# Designing a minibinder for an acyl-CoA dehydrogenase family protein

The target was an acyl-CoA dehydrogenase family protein from Eubacteriales, or possibly one domain of it. The site was a largely helical surface bordered by loops, and the binder was a 91-residue miniprotein.

Target sequence: MQFTEDQQMIQQLARDFAESELAPIAAEIDQEERIPKEIIEKMAEIGFTALNVPEEYGGPGLDTVCKVLVVSELARQCASTAEVIAVHTLVNDIFLKHGTEAQKQKYLTAAVEGKIGAFALTEAGAGSDAAAAKTKAVV

Starting binder sequence: SLANFSRAIRFLDGGKRVEVTLESDGVERRVSADLDDNFDHDRFFERLREALSEFVPEEIVRQLLLDLGAIFAGRTGDDELLDSAIEDYES

Structure prediction before any mutation:
Amino acid sequence: MQFTEDQQMIQQLARDFAESELAPIAAEIDQEERIPKEIIEKMAEIGFTALNVPEEYGGPGLDTVCKVLVVSELARQCASTAEVIAVHTLVNDIFLKHGTEAQKQKYLTAAVEGKIGAFALTEAGAGSDAAAAKTKAVV
Amino acid sequence: SLANFSRAIRFLDGGKRVEVTLESDGVERRVSADLDDNFDHDRFFERLREALSEFVPEEIVRQLLLDLGAIFAGRTGDDELLDSAIEDYES
Repeated sequence: MQFTEDQQMIQQLARDFAESELAPIAAEIDQEERIPKEIIEKMAEIGFTALNVPEEYGGPGLDTVCKVLVVSELARQCASTAEVIAVHTLVNDIFLKHGTEAQKQKYLTAAVEGKIGAFALTEAGAGSDAAAAKTKAVV
Repeated sequence: SLANFSRAIRFLDGGKRVEVTLESDGVERRVSADLDDNFDHDRFFERLREALSEFVPEEIVRQLLLDLGAIFAGRTGDDELLDSAIEDYES
């Protein structure tokens, strides 16, 4: 499959981030079932927490293929982190398509700032998986 | 409404087993498989689609399958699975 320049660029950014920031701590993230705050902050600075958020709300406005490439590259090193980004991006998309303007202003700008632990629609449970945050979809 | 839907993917037994848990309003569904030589990726994702359709609209089913496909492709390092997930979503 052939990707656009923007898609290739975000894929490489995600690959580099995962190799440098996630690979060294992936076992710890899985064991503690929590992504360190500093990692979330770095992902927000890069734009991974708000991939699909339009520029009018402060995001990069990237397409679905960009999201998939980021999620896949993060999953190479840390599936738990990839799952958190995938779930959060889906929540952003739900607000974009179905949210009131007040909801979009509140939740999409929060996503740009890296506030991913406060939303509805996330994995449940104490098991061996992912982020400690719990997210449910809001209608 | 998606207000009470949640999902989780877990790679268990040192990565030799995958389990997806879906939950809404106290109703839970689990779809799991062993990741051995007999693993049937297409059948597993067909089971996921069937289970997801019980909980969420088709638009959301498509996005969830794409996300799970991307995670699975990345975890296994299989770029052909990633391409297939994108092509299926766009079809």

The binder met the site with its first strand and its second and third helices. All structures, and all judgments of whether binding rose, fell or held steady, were computed rather than measured. In each trial, a script made one or more replacements in the current lead, initially the starting binder.

## The binder's two ends and its helical face

Trial 1 made L2F in the binder's opening loop, where leucine rested against target I94. Predicted binding was essentially unchanged. The binder shifted, and the phenylalanine only grazed target I94 and A132, so the larger side chain apparently found little to grip. The replacement was not kept.

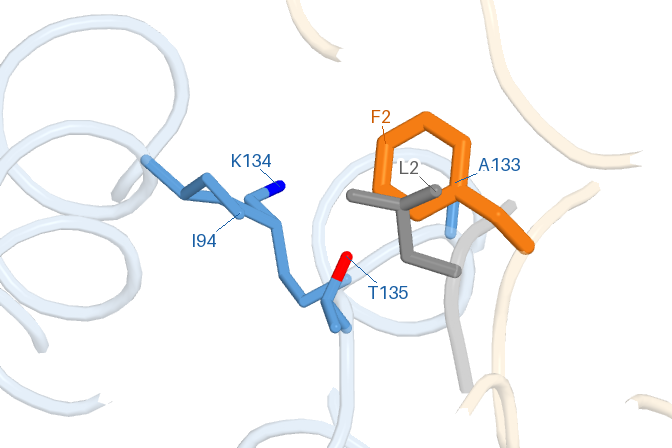
L2F is shown near target I94, A133 and K134, with the old side chain gray, the new one orange and target residues blue. Throughout, dashed lines are the polar contacts of just the one model drawn; the description keeps to bonds found in a majority of the models.

Trial 2 combined R7I/I9V/I86V. On the first strand, R7 formed a salt bridge with target E83 and I9 lay against the same residue; on the third helix, I86 touched target M1, F3, V65 and V68. The modelled interaction got weaker. The binder moved, the salt bridge disappeared, V9 hardly reached target E83, and V86 retained only target M1 and V68. Smaller side chains probably filled the interface less well, although the blame could not be divided among them.

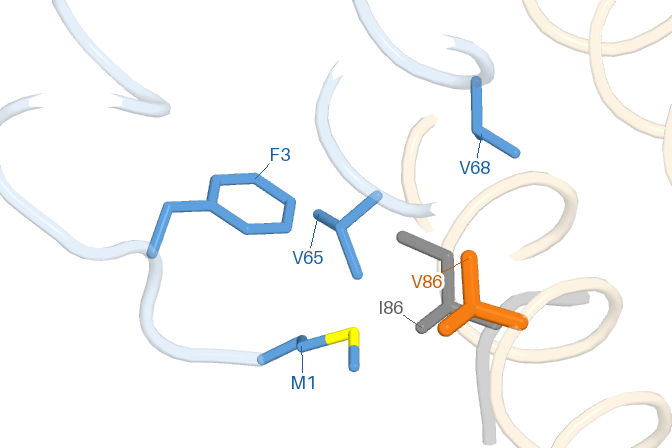
I86V is shown with target M1, F3, V65 and V68.

Trial 3 tested Y89D near the end of the third helix, where the tyrosine leaned on target T64. This variant was predicted to bind more weakly. Aspartate scarcely reached T64, and as the binder repositioned, its F11 lost target A79. A short, charged group seemed a poor substitute for a broad ring.

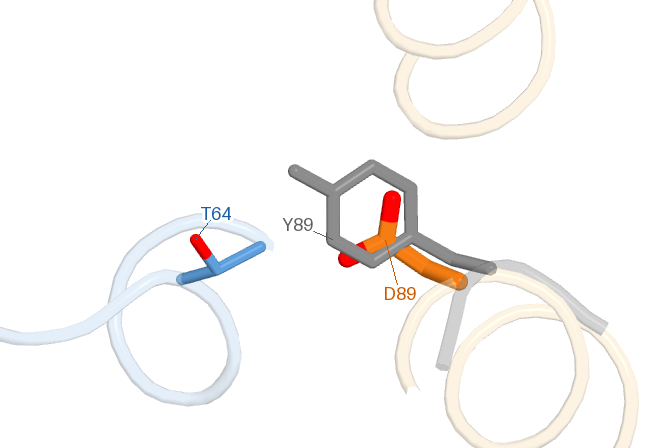
Y89D is shown beside target T64.

In trial 4, D67F replaced a second-helix aspartate that paired with target K67 and touched target A86. The replacement was predicted to impair binding. The ring lay against target K67, V71, A86 and T89, and the shifted binder gained hydrogen bonds to target H98 and S72. These additions evidently did not repay the lost salt bridge, perhaps because the lysine's charge needed a partner.

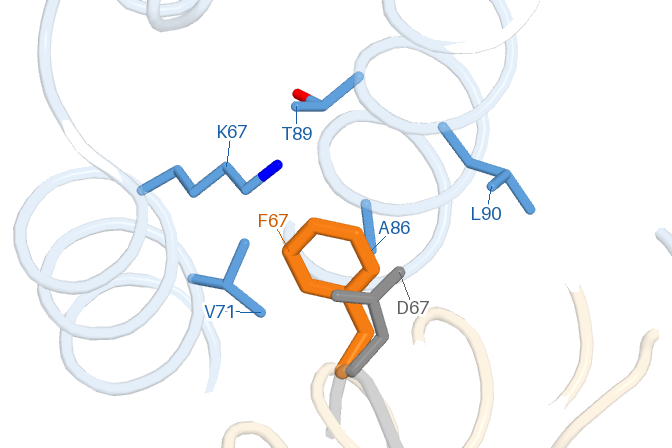
D67F is shown among target K67, V71, A86, T89 and L90.

Trial 5 altered the third helix with L82I/Y89D/E90D. L82 sat against target V68 and S72, Y89 against T64, and E90 just brushed V65. Weaker binding was predicted. I82 kept only target S72, D89 was almost clear of T64, and D90 had no stable partner. Y89D had been unfavorable alone, so this trial said little about its companions.

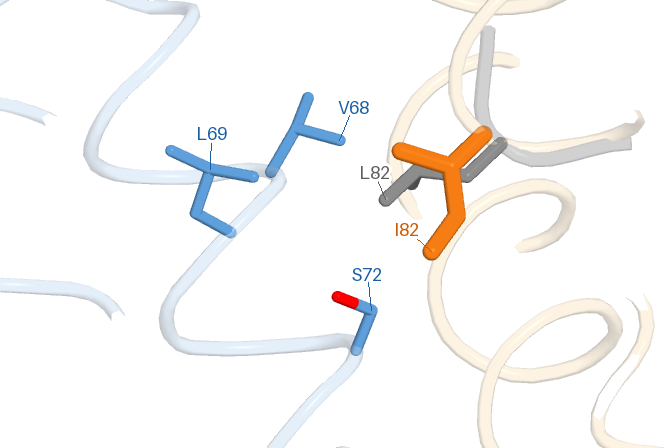
L82I is shown with target V68, L69 and S72.

Trial 6 introduced R7Y/G74D/Y89T. R7 paired with target E83, Y89 covered T64, and G74, on the second helix, lay close to target S72, A75 and R76. The modelled interaction became much weaker. Y7 met target V87 and T135, D74 formed a salt bridge with R76, and T89 hydrogen-bonded to the T64 backbone. However, the binder moved: its L66 and L82 left target V68, and its I71 left V71. The new polar contacts may have come at the expense of this hydrophobic packing.

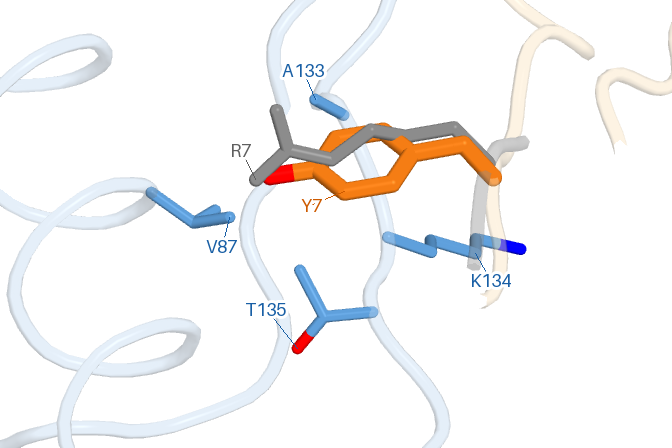
R7Y is shown near target V87, A133, K134 and T135.

Trial 7 isolated G74D, replacing the glycine that skimmed target S72, A75 and R76. Alone, it too was predicted to bind far more weakly. The salt bridge to target R76 formed again, while binder E59 traded target K97 for H98 and binder L82 lost S72. The contacts did not readily explain so large a loss. Possibly glycine allowed a close approach that left little room for a charged side chain.

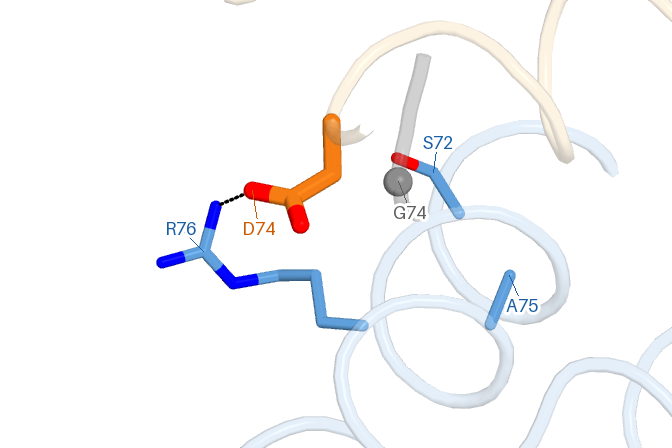
G74D is shown with target S72, A75 and R76.

## The first strand and the third helix

Trial 8 made A3S/S6Y/R7F. Neither A3 nor S6 had a consistent partner, whereas R7 had its salt bridge to target E83. The modelled interaction stayed about as strong. Y6 lay against target K134, F7 covered E83 and V87, and backbone hydrogen bonds joined S3 to target V139 and F7 to T135. These gains may have offset the missing salt bridge, but the current lead was retained.

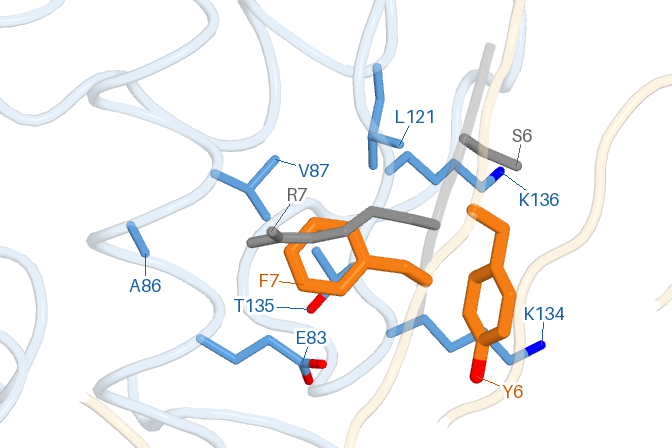
R7F and S6Y are shown with target E83, V87, K134 and T135.

Trial 9 returned to the tyrosine over target T64 with Y89E. Binding was predicted to weaken. Glutamate did reach T64, but the binder shifted, gaining a backbone hydrogen bond from F5 to target K134 and losing that from D83 to the backbone of target M1. Merely reaching T64 was apparently insufficient.

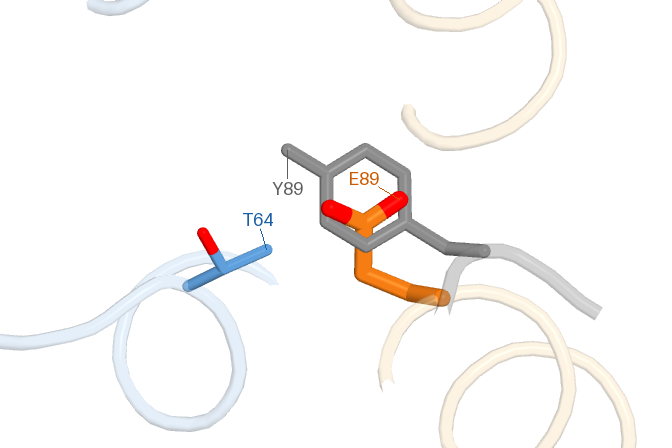
Y89E is shown beside target T64.

Trial 10 put a neutral amide at the same T64-facing position with Y89N. This replacement was predicted to impair binding. Asparagine made only a glancing contact, and binder D83 again lost its hydrogen bond to target M1. Negative charge therefore could not be the whole problem at position 89; the loss of the aromatic surface was a likelier common cause.

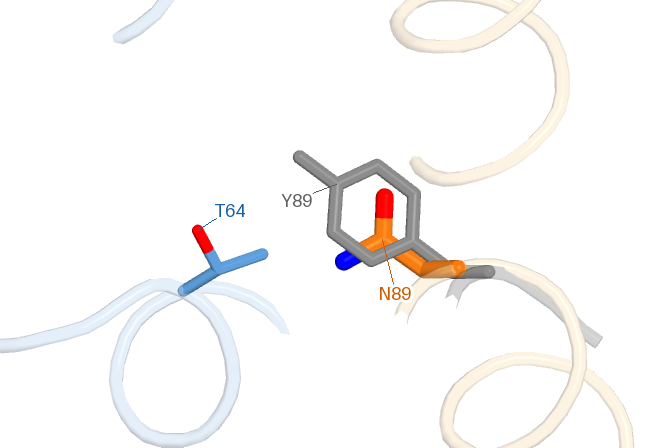
Y89N is shown beside target T64.

## The second helix and its neighbors

In trial 11, I71K replaced an isoleucine nestled among target V71, A75, A82 and E83. The variant was predicted to bind more weakly. Lysine formed a salt bridge with E83, but of the other partners kept only A75. The binder shifted, separating its I9, F11 and L64 from target E83, A79 and L90, respectively. This mostly nonpolar hollow seemed to suit a branched hydrophobic side chain better than a charge.

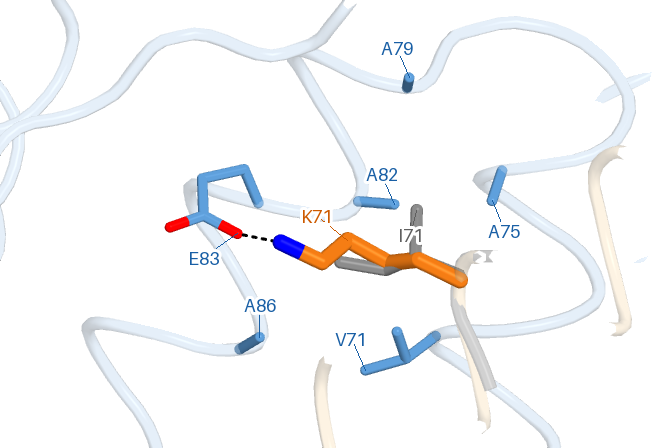
I71K is shown among target V71, A75, A79, A82 and E83.

Trial 12 made Q63E, changing a glutamine that lay against target L90 and hydrogen-bonded to D93. The variant was predicted to bind more tightly and became the current lead. Glutamate kept the L90 contact, and a shift brought binder S6 against target K134. The hydrogen bond, however, gave way to a like-charge approach to D93, so the local contacts did not explain the gain. Attraction to the nearby target lysines K67 and K97 may have helped.

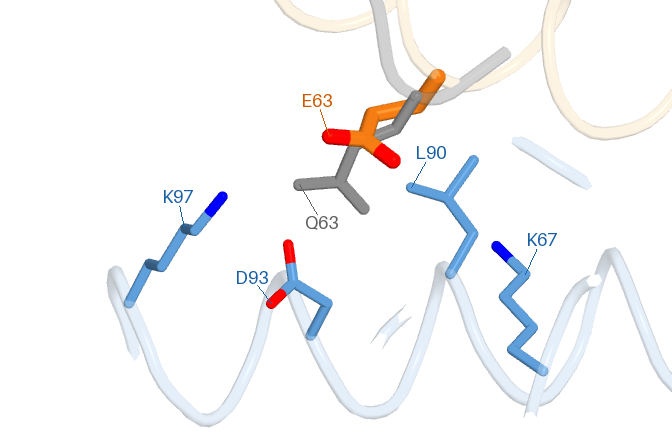
Q63E is shown with target K67, L90, D93 and K97.

Trial 13 combined L66W/A73S/L82M. Both leucines rested on target V68, while A73 lightly touched S72. The modelled interaction weakened sharply. S73 hydrogen-bonded to target S72, and binder R75 gained contacts with target A75 and A79. But W66 had no lasting partner, M82 made only faint contacts, and binder I71 and D83 lost their respective links to target V71 and the M1 backbone. Loosened packing around V68 was a plausible cause, though no replacement was tested separately.

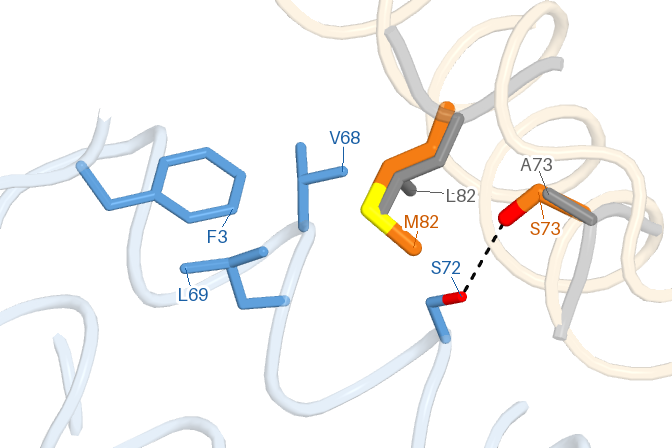
L82M and A73S are shown with target F3, V68, L69 and S72.

Trial 14 tested L2F/D83I/I86L. L2 now had no stable partner, D83 hydrogen-bonded to the backbone of target M1, and I86 touched target M1, F3 and V68. Predicted binding hardly moved, and the current lead stayed. F2 remained free, I83 covered target M1 and F3, and L86 met V65 and V68. The pair appeared to share out the same hydrophobic patch differently, perhaps compensating for the lost hydrogen bond.

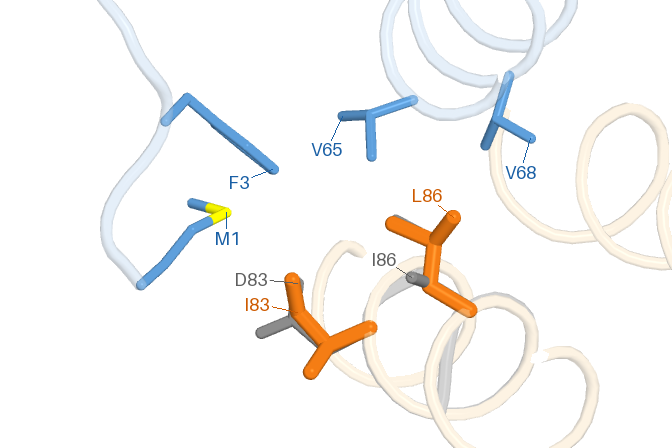
I86L and D83I are shown with target M1, F3, V65 and V68.

Trial 15 introduced A8N/A73T/G74E. A8 grazed target E83, A73 grazed S72, and G74 sat near S72, A75 and R76. The variant was predicted to bind much more weakly. No reliable placement of the binder emerged, so new contacts could not be read. The result echoed G74D and fitted an intolerance of acidic side chains there, but the other replacements could have contributed.

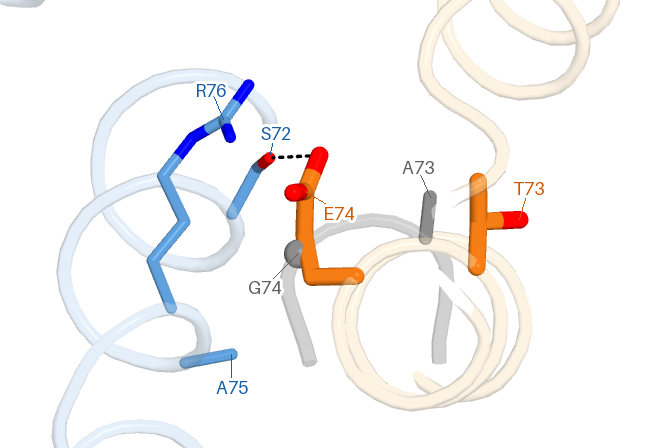
G74E and A73T are shown with target S72, A75 and R76.

## The strands and the rim of the interface

Trial 16 made F5W on the first strand, where the backbone of F5 hydrogen-bonded to that of target K134. The modelled interaction got weaker. Tryptophan only brushed K134, and binder S6 lost its hold on that residue, although binder G74 gained a backbone hydrogen bond to target S72. The bulkier ring may have pushed the strand away from the target loop.

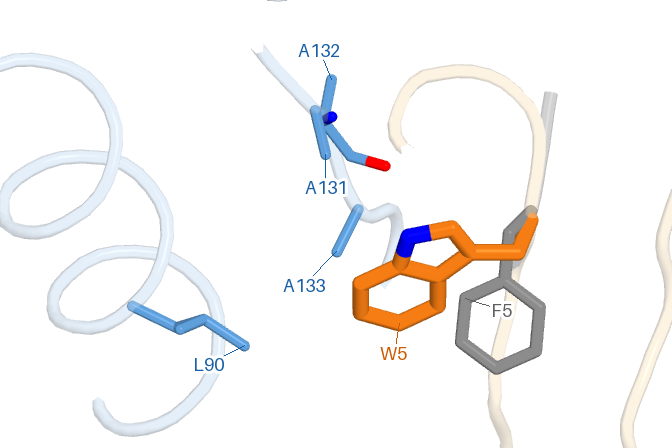
F5W is shown near target L90, A131, A132 and A133.

Trial 17 combined L2D/G15D/R75K. The loop residues L2 and G15 had no regular partners, and R75, on the second helix, lightly touched target A75 and R76. The set was predicted to improve binding and became the current lead. Neither aspartate engaged the target, but K75 lay against target A79. The binder resettled with F5 on target L90 and I94 and R7 on V87, giving up contacts from L64 to target L90, L82 to S72 and D79 to R76. Better strand packing may have driven the gain, which could not be credited to any single replacement.

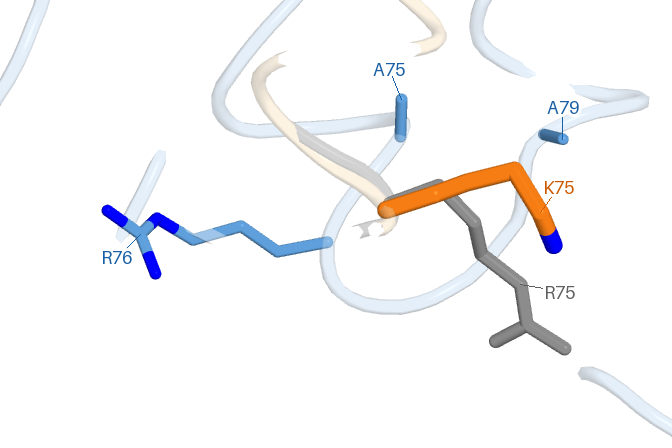
R75K is shown with target A75, R76 and A79.

Trial 18 reversed a charge on the second strand with E23R, at a position without a steady target contact. Weaker binding was predicted. Arginine found no partner either, but the binder moved, losing the new F5 and R7 packing while restoring the L64 and D79 contacts. That reversal supported the value of the strand packing. The effect was presumably indirect, perhaps repulsion from target K136.

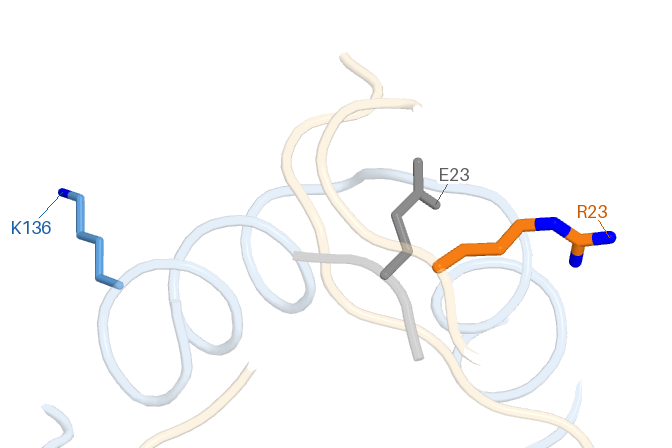
E23R is shown with target K136.

Trial 19 tested R10Q, removing a first-strand arginine that paired with target E33. Predicted binding was about the same. Glutamine hardly touched E33, and binder E59 also lost its salt bridge to target K97, suggesting that these peripheral pairs added little. The replacement was not adopted.

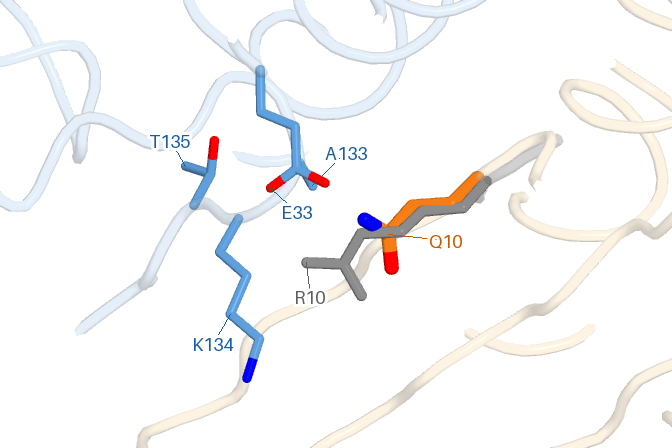
R10Q is shown with target E33, A133, K134 and T135.

## What the target wanted from a binder

The best design came from trial 17 and carried L2D/G15D/Q63E/R75K. It was predicted to bind far more tightly than the starting binder, with a confidently modelled interface in which binder E63 also formed a salt bridge with target K67.

Final binder sequence: SDANFSRAIRFLDGDKRVEVTLESDGVERRVSADLDDNFDHDRFFERLREALSEFVPEEIVRELLLDLGAIFAGKTGDDELLDSAIEDYES

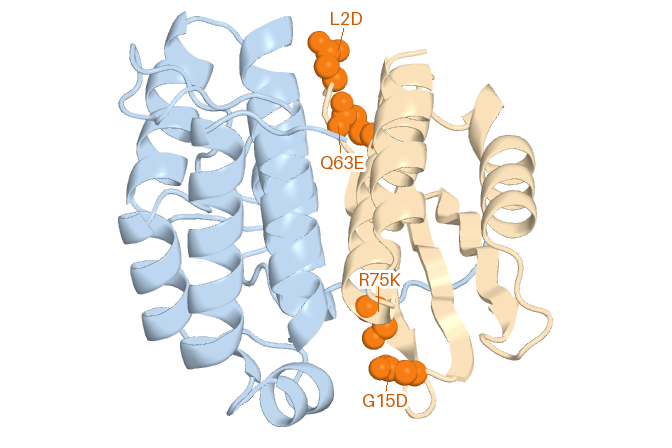
The final complex is shown with the target pale blue, the binder pale orange and the side chains that differ from the start as orange spheres.

The predictions favored a hydrophobic face on the target's helices: binder L66, A70 and L82 around target V68, I71 against V71 and A75, isoleucine or possibly leucine at 86, and aromatic Y89 over T64. They also favored acidic side chains at binder positions 63 and 67, near target K67, and glycine at 74. On the first strand, they favored F5 against target L90 and I94, with R7 and I9 beside E83, although phenylalanine at 7 was tolerated in combination.

The predictions argued against acids at binder position 74, smaller polar residues at 89, lysine at 71, phenylalanine at 67, tryptophan at 5 and arginine at 23. Across the site, they favored preserving close hydrophobic packing over adding a salt bridge that disturbed it.